Tuning an antibody against arsenate reductase

The starting design is an antibody Fv, a pair of heavy and light variable domains, modelled against arsenate reductase from Pseudomonadota. All structures and binding effects here come from computation, not measurement.

Target: MSVVLYHNPKCSTSRNALALLREQGVEPTVVEYLKTGWDRETLERLASRTGLGLSGLLRKKEADAKALLDAGADDEAILAAAIAQPILIERPIVETDKGAVIGRPVERVLEVL

Starting design: VH: QVQLQESGPGLVKPSETLSLTCTVSGFSVSNHPLHWVRQAPGKGLEWLGVIWTVGRTKYNTPFTSRLTISVDTSKNQFSLKLSSVTAADTAVYYCARVGQGALDHWGQGTLVTVSS VL: EIVLTQSPDFQSVTPKEKVTITCRASQSIDNSLHWYQQKPDQSPKLLIKHAKILQSGIPSRFSGSGSGTDFTLTINSLEAEDAATYYCQQRYQIVLTFGQGTKLEIK

Structure prediction before any mutation:
Amino acid sequence: MSVVLYHNPKCSTSRNALALLREQGVEPTVVEYLKTGWDRETLERLASRTGLGLSGLLRKKEADAKALLDAGADDEAILAAAIAQPILIERPIVETDKGAVIGRPVERVLEVL
Amino acid sequence: QVQLQESGPGLVKPSETLSLTCTVSGFSVSNHPLHWVRQAPGKGLEWLGVIWTVGRTKYNTPFTSRLTISVDTSKNQFSLKLSSVTAADTAVYYCARVGQGALDHWGQGTLVTVSS
Amino acid sequence: EIVLTQSPDFQSVTPKEKVTITCRASQSIDNSLHWYQQKPDQSPKLLIKHAKILQSGIPSRFSGSGSGTDFTLTINSLEAEDAATYYCQQRYQIVLTFGQGTKLEIK
Repeated sequence: MSVVLYHNPKCSTSRNALALLREQGVEPTVVEYLKTGWDRETLERLASRTGLGLSGLLRKKEADAKALLDAGADDEAILAAAIAQPILIERPIVETDKGAVIGRPVERVLEVL
Repeated sequence: QVQLQESGPGLVKPSETLSLTCTVSGFSVSNHPLHWVRQAPGKGLEWLGVIWTVGRTKYNTPFTSRLTISVDTSKNQFSLKLSSVTAADTAVYYCARVGQGALDHWGQGTLVTVSS
Repeated sequence: EIVLTQSPDFQSVTPKEKVTITCRASQSIDNSLHWYQQKPDQSPKLLIKHAKILQSGIPSRFSGSGSGTDFTLTINSLEAEDAATYYCQQRYQIVLTFGQGTKLEIK
């Protein structure tokens, strides 16, 4: 099974997601999205596979993400903002052949394994 | 066509074990978290528990000592056992799956009556 | 435990009117709130996921709004077939909880 973790090592929930995956005998491909950035194809895929849409991927604790939500920003505005500021996307995200989830609470990652 | 179907005895005696099976088609039990929910007559929905695809379970607090949820991947089924039942366990029992973060498909429900 | 409180418990409604049902969570659940419809003697049916995303196959007269603690289900122009009990449900925590239900009845 192919497993990808979109990871921020400075985030305790993201570290806990990695630990939980390893506890299940899974070694994910780790993507440090703050270093690699996002591309359009990946964000659109995650929005679809999580069922959340692009707005549902936004990290509400980030002021610029909350501003986009409050303004009712369309998908193009969200994409442009997230590509310019990768931190605006919530973490951790786990993607497998079965789907994708935001790991909050961390046990959510079990849903796609 | 995603379908879930509950089956099992409609009548169970007090102190015995209620046992139900959910048979699914149109998807594999190994690909979706699977839930049991019940509804006492004239009452609201009560979540019982979940089994994840990796075989781990989580049960609602009042049921942790009495409830077992399990999966049989070879038969594409998952099941519920609730021990030491009383009249308070009389309800319609539903199985449901998670898709894209919500309970997107439900079984038709099966009434289980606990009575002498 | 996250408690969901719906309002009203019961509402008698006229076809073609706009109907609003509210759900209040005892703590912030972000957008992890889902709405289900249950017609008499039927199983629940998913209407709205993640507070505002319409499930496939659900008529566009249904919509959802809100985030945090206060959520609303709106039926823009009520149809007779919408007579049912409506439940909100949170999936913010692993332990799921449902609101107590709102029963809509046609006048």

Numbering runs sequentially along each chain rather than following an antibody scheme. Antibody residues are marked heavy or light; the rest belong to the target.

Heavy P33, W52 and V54 cover the target's C-terminal stretch around L110, E111 and L113, while heavy R56 forms a salt bridge with E23. Light R91 reaches R108 and E111. Heavy Q100 and light H50 and I53 meet a second patch, from S48 to L52.

Trial 1. Q: True or false: heavy V98L strengthens predicted binding. A: True, it improves. Valine in this CDR-H3 position only grazes E111, whereas leucine rests against it. The extra carbon probably closes a gap, and this variant becomes the incumbent, the design that the next swap builds on.

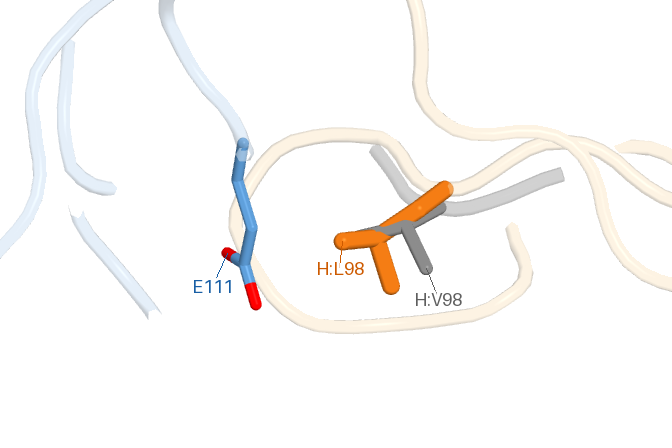
Heavy V98L beside target E111, with the old side chain gray, the new one orange and the target blue. In every panel, a dashed line is a polar contact in that particular model; the text follows the consensus of the predictions, so the two can differ.

Trial 2. Q: Is heavy G101S/light Y92E deleterious to binding? A: Yes, severely so in the prediction. Beforehand, heavy G101 has no lasting target contact and light Y92 skims P105 and R108. The variant cannot be placed reliably, so contacts cannot say which swap is responsible.

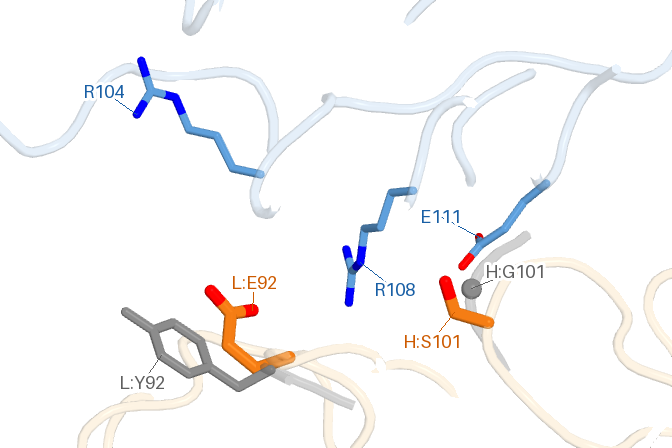
Heavy G101S/light Y92E with target R104, R108 and E111.

Trial 3. Q: Is binding diminished in the heavy W52Y/R56K variant? A: No; it is predicted to be enhanced. In CDR-H2, tyrosine covers L110 and E111 as tryptophan did, while lysine touches L110 more lightly than arginine. A smaller aromatic may suit this helix, but neither swap can take the credit alone. Both join the incumbent.

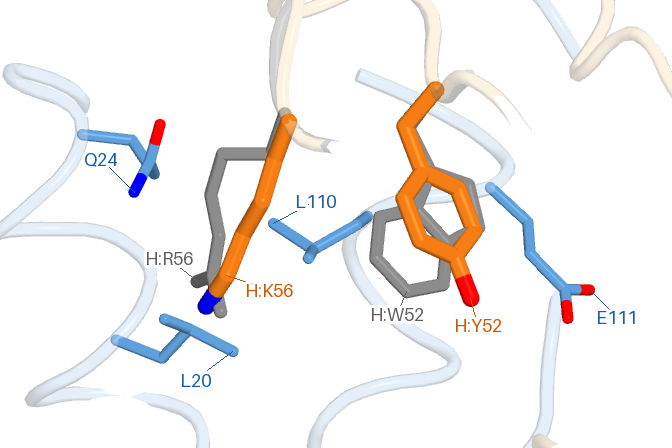
Heavy W52Y/R56K with target L20, Q24, L110 and E111.

Trial 4. Q: How would you describe the impact of heavy Y52N/T53I? A: Strongly negative, going by the prediction. In the incumbent, heavy Y52 lies against L110 and E111, and heavy T53 hydrogen-bonds to the L113 backbone. The variant has no dependable pose, plausibly because it gives up both the aromatic ring and the threonine hydroxyl.

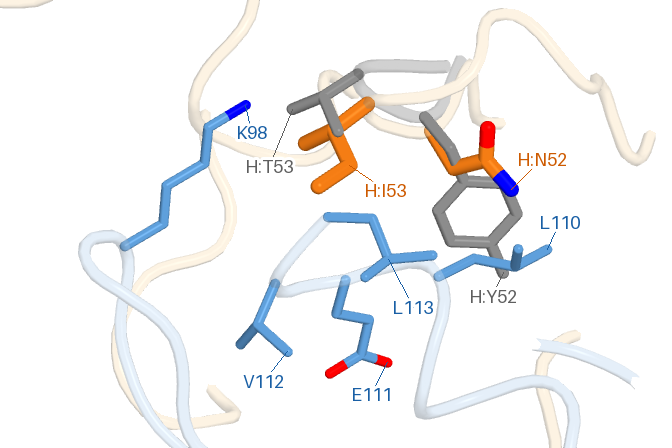
Heavy Y52N/T53I laid onto the incumbent's pose, with target K98 and L110 through L113.

Trial 5. Q: Would one anticipate heavy K56R/light R91D to bind less well than the incumbent? A: Yes, much weaker binding is predicted. Heavy R56 only brushes L20 and L110. In CDR-L3, aspartate gains a salt bridge to R108 but replaces the one to E111 with a meeting of negative charges. The pose shifts, light Y92 loses a backbone hydrogen bond to R108, and light I94 leaves P105. The charge reversal is the likelier culprit, though it is not isolated.

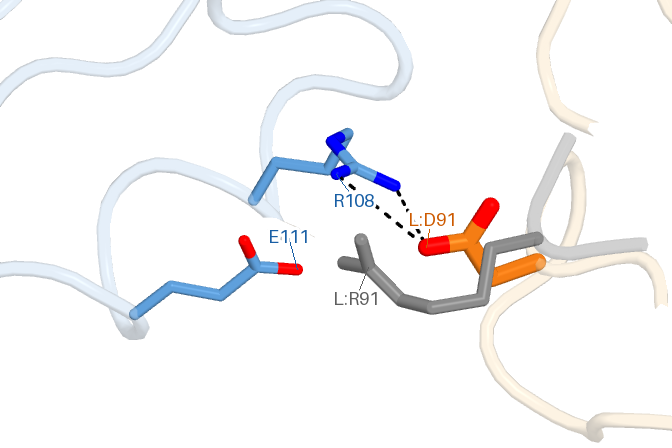
Light R91D with target R108 and E111.

Trial 6. Q: True or false: heavy G99H/light Y92E strengthens binding. A: True, computed binding improves. Neither residue at heavy 99 holds a steady target contact. Light 92 trades its backbone hydrogen bond to R108 for glancing contact with P105 and R108, while heavy Q100 newly settles against T50. A subtle adjustment of CDR-H3 may be at work. Both swaps carry forward.

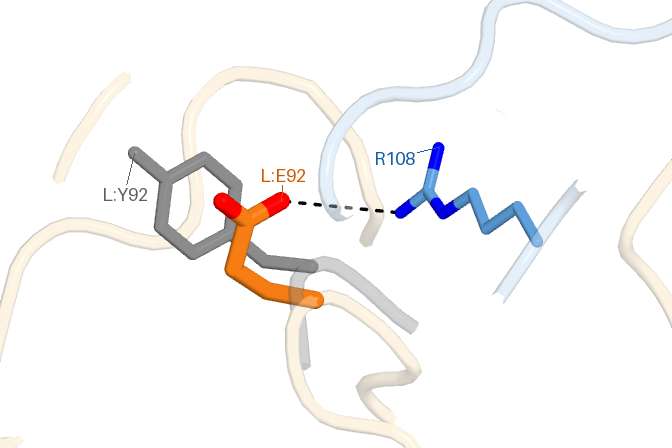
Light Y92E with target R108.

Trial 7. Q: Is light R91H deleterious to binding? A: Yes, it is predicted to be highly deleterious. Arginine supplies a salt bridge to E111 and a backbone hydrogen bond to R108; with histidine, no trustworthy pose emerges. Shorter and mostly neutral, histidine is probably a poor partner for the glutamate.

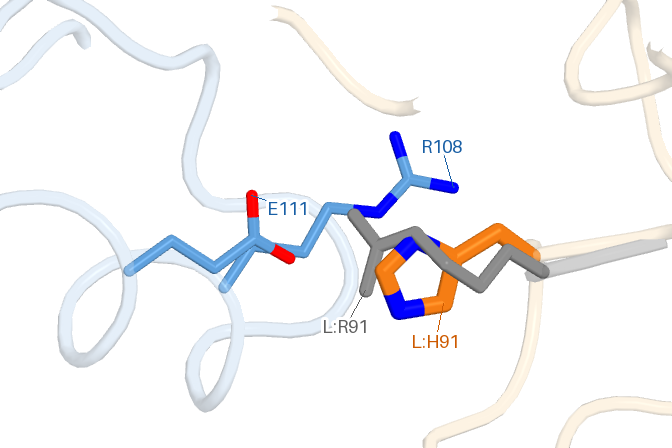
Light R91H laid onto the incumbent's pose, with target R108 and E111.

Trial 8. Q: Is binding diminished in the light K49H/H50L variant? A: Yes, modelled binding falls sharply. Light 49, in the framework, still grazes G51, and light 50, in CDR-L2, still leans on L52. However, light I53 loses L52 and heavy Q100 loses T50. Loosening this patch seems to outweigh a new salt bridge between heavy K56 and E23.

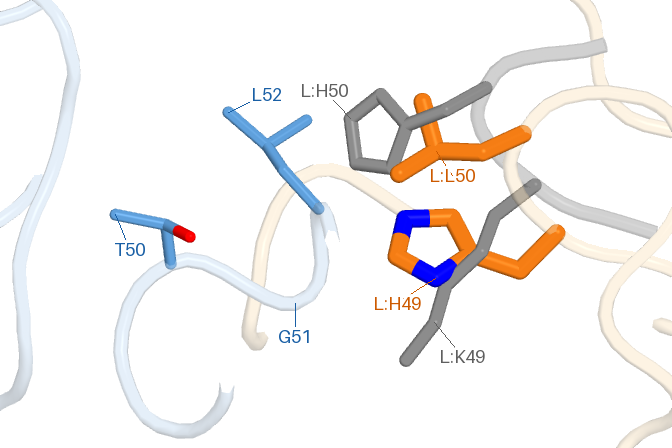
Light K49H/H50L with target T50, G51 and L52.

Trial 9. Q: What is the impact of heavy G101S alone? A: Strongly negative for predicted binding. Serine adds faint contact with R108 and E111, which hardly explains the loss. CDR-H3 may need glycine's small size or backbone freedom here. This swap could account for trial 2 by itself.

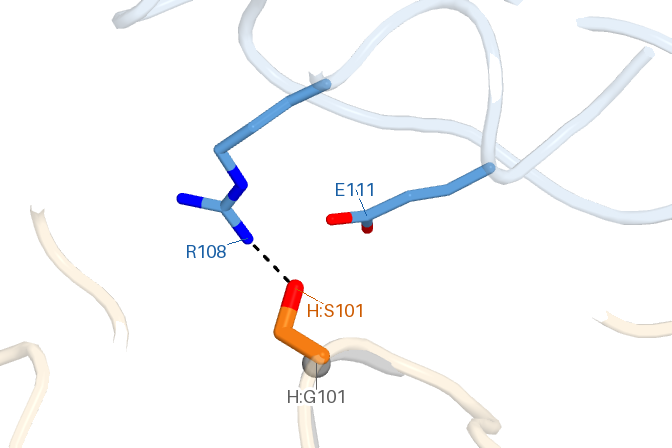
Heavy G101S with target R108 and E111.

Trial 10. Q: Would one expect light R91T to bind less well than the incumbent? A: Yes, weaker binding is expected. Threonine keeps the backbone hydrogen bond to R108 and removes the positive charge beside it, but forfeits the E111 salt bridge. That bridge appears worth the cost of placing two arginines close together.

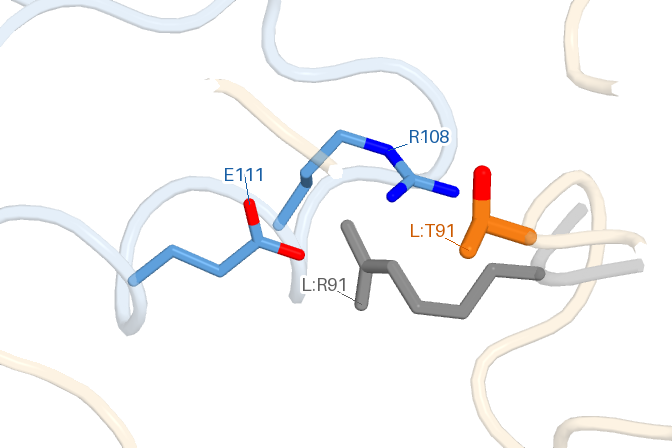
Light R91T with target R108 and E111.

Trial 11. Q: True or false: heavy P33H strengthens binding. A: False; predicted binding gets far weaker. This CDR-H1 proline sits against E111, and the histidine variant finds no convincing placement. The site may lack room for a larger ring, or the loop may rely on proline's rigidity.

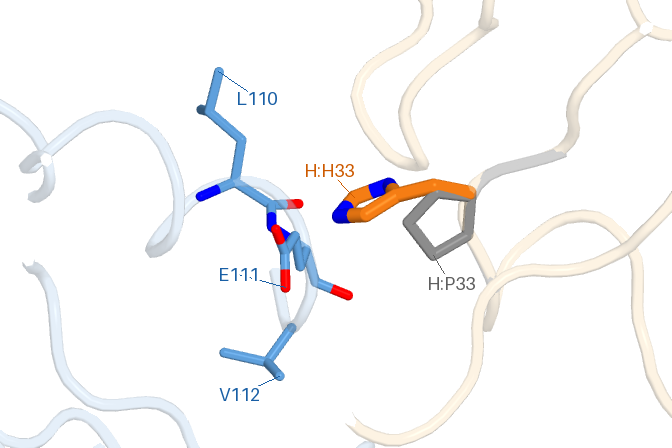
Heavy P33H laid onto the incumbent's pose, with target L110, E111 and V112.

Trial 12. Q: Is heavy T53I deleterious on its own? A: Yes, the computed loss is large. Isoleucine nestles against K98, V112 and L113, but lacks the hydroxyl that bonds to the L113 backbone. Added packing apparently cannot replace that polar anchor, which may also help explain trial 4.

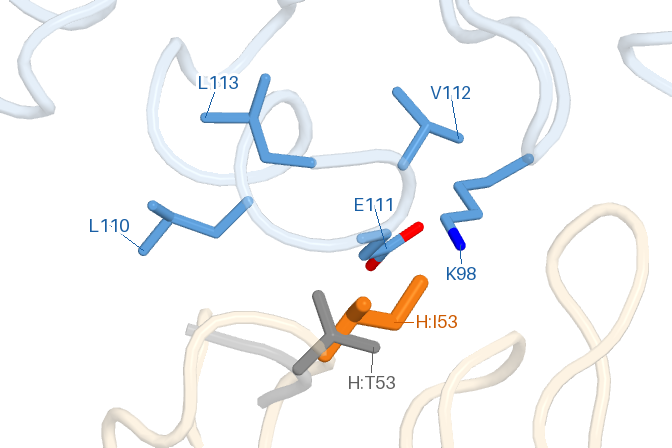
Heavy T53I with target K98 and L110 through L113.

Trial 13. Q: Is binding diminished in the light E92Y variant? A: No, it is predicted to be about the same. Restoring tyrosine recovers the backbone hydrogen bond to R108 without clear benefit, so the incumbent keeps glutamate. This points to heavy G99H as the source of the gain in trial 6, presumably by an indirect route.

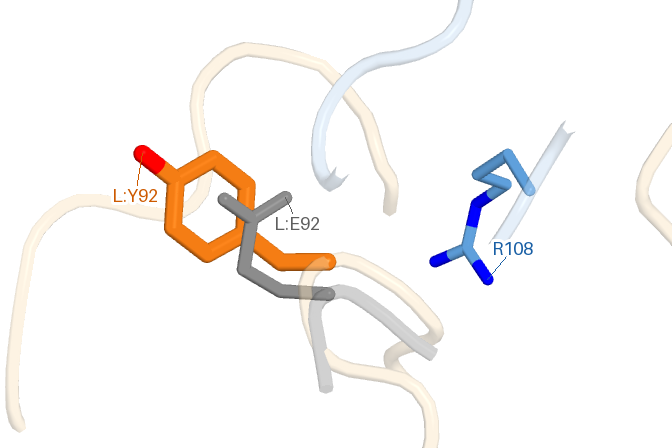
Light E92Y with target R108.

Trial 14. Q: How would you describe the impact of heavy N31G/L98Y? A: Very negative, according to the prediction. Beforehand, heavy N31 skims target K98 and heavy L98 fits against E111; afterwards, the pose is uncertain. Tyrosine may overfill the space that suits leucine, or glycine may loosen CDR-H1, and this trial cannot separate the two.

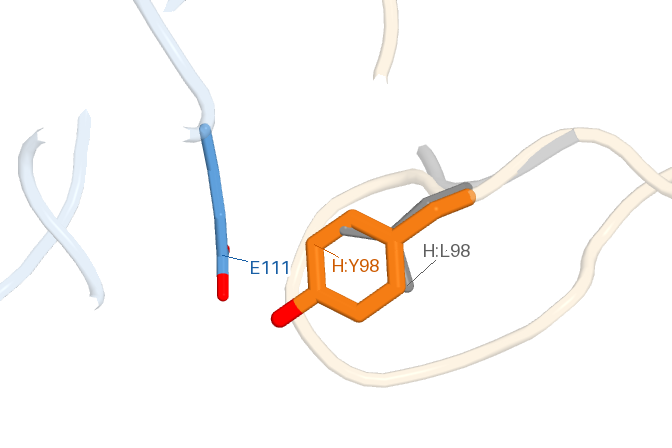
Heavy L98Y laid onto the incumbent's pose, with target E111.

Trial 15. Q: Would one anticipate heavy N31P/light N31F to bind less well than the incumbent? A: Yes, weaker binding is predicted. The proline keeps a faint touch on K98, while the phenylalanine in CDR-L1 loses one on K60. Heavy Q100 even gains a hydrogen bond to the R49 backbone, so the contacts leave the decline largely unexplained.

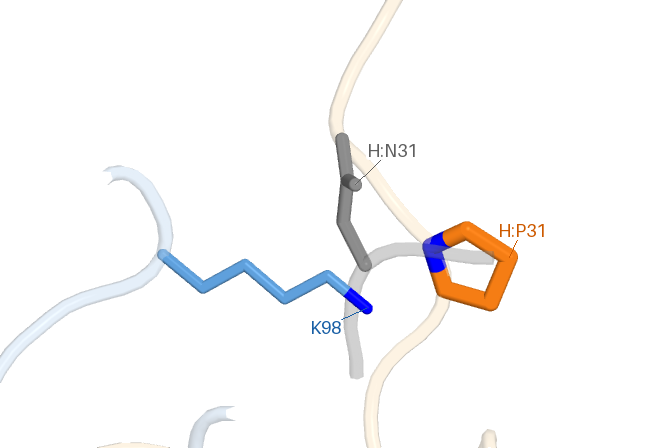
Heavy N31P with target K98.

The best design overall is the incumbent from trial 6, carrying heavy W52Y/R56K/V98L/G99H and light Y92E. It is predicted to bind far better than the start, with a confidently modelled interface.

Final design: VH: QVQLQESGPGLVKPSETLSLTCTVSGFSVSNHPLHWVRQAPGKGLEWLGVIYTVGKTKYNTPFTSRLTISVDTSKNQFSLKLSSVTAADTAVYYCARLHQGALDHWGQGTLVTVSS VL: EIVLTQSPDFQSVTPKEKVTITCRASQSIDNSLHWYQQKPDQSPKLLIKHAKILQSGIPSRFSGSGSGTDFTLTINSLEAEDAATYYCQQREQIVLTFGQGTKLEIK

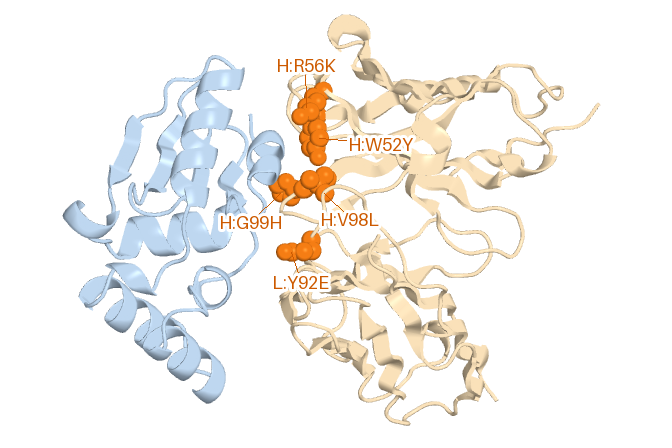
The final complex, with the target pale blue, the antibody pale orange and side chains that differ from the start as orange spheres.

So what does this target want? The predictions favor surrounding E111 with a long positive side chain at light 91, proline at heavy 33, leucine at heavy 98 and an aromatic at heavy 52, which also covers L110. They favor a small hydrogen-bonding residue at heavy 53 for the L113 backbone, and glycine at heavy 101 with histidine at heavy 99, perhaps for loop shape.

At the second patch, the preferred design keeps heavy Q100 against S48, T50 and G51, and light H50 and I53 against L52. Heavy S30 bonds to K98 through backbone, and light D30 pairs with K60. Light 92 accepts either tyrosine or glutamate. The predictions argue against removing or reversing the charge at light 91, adding bulk at heavy 33 or 101, trading the heavy 53 hydroxyl for hydrophobic contact, and loosening the fit around L52.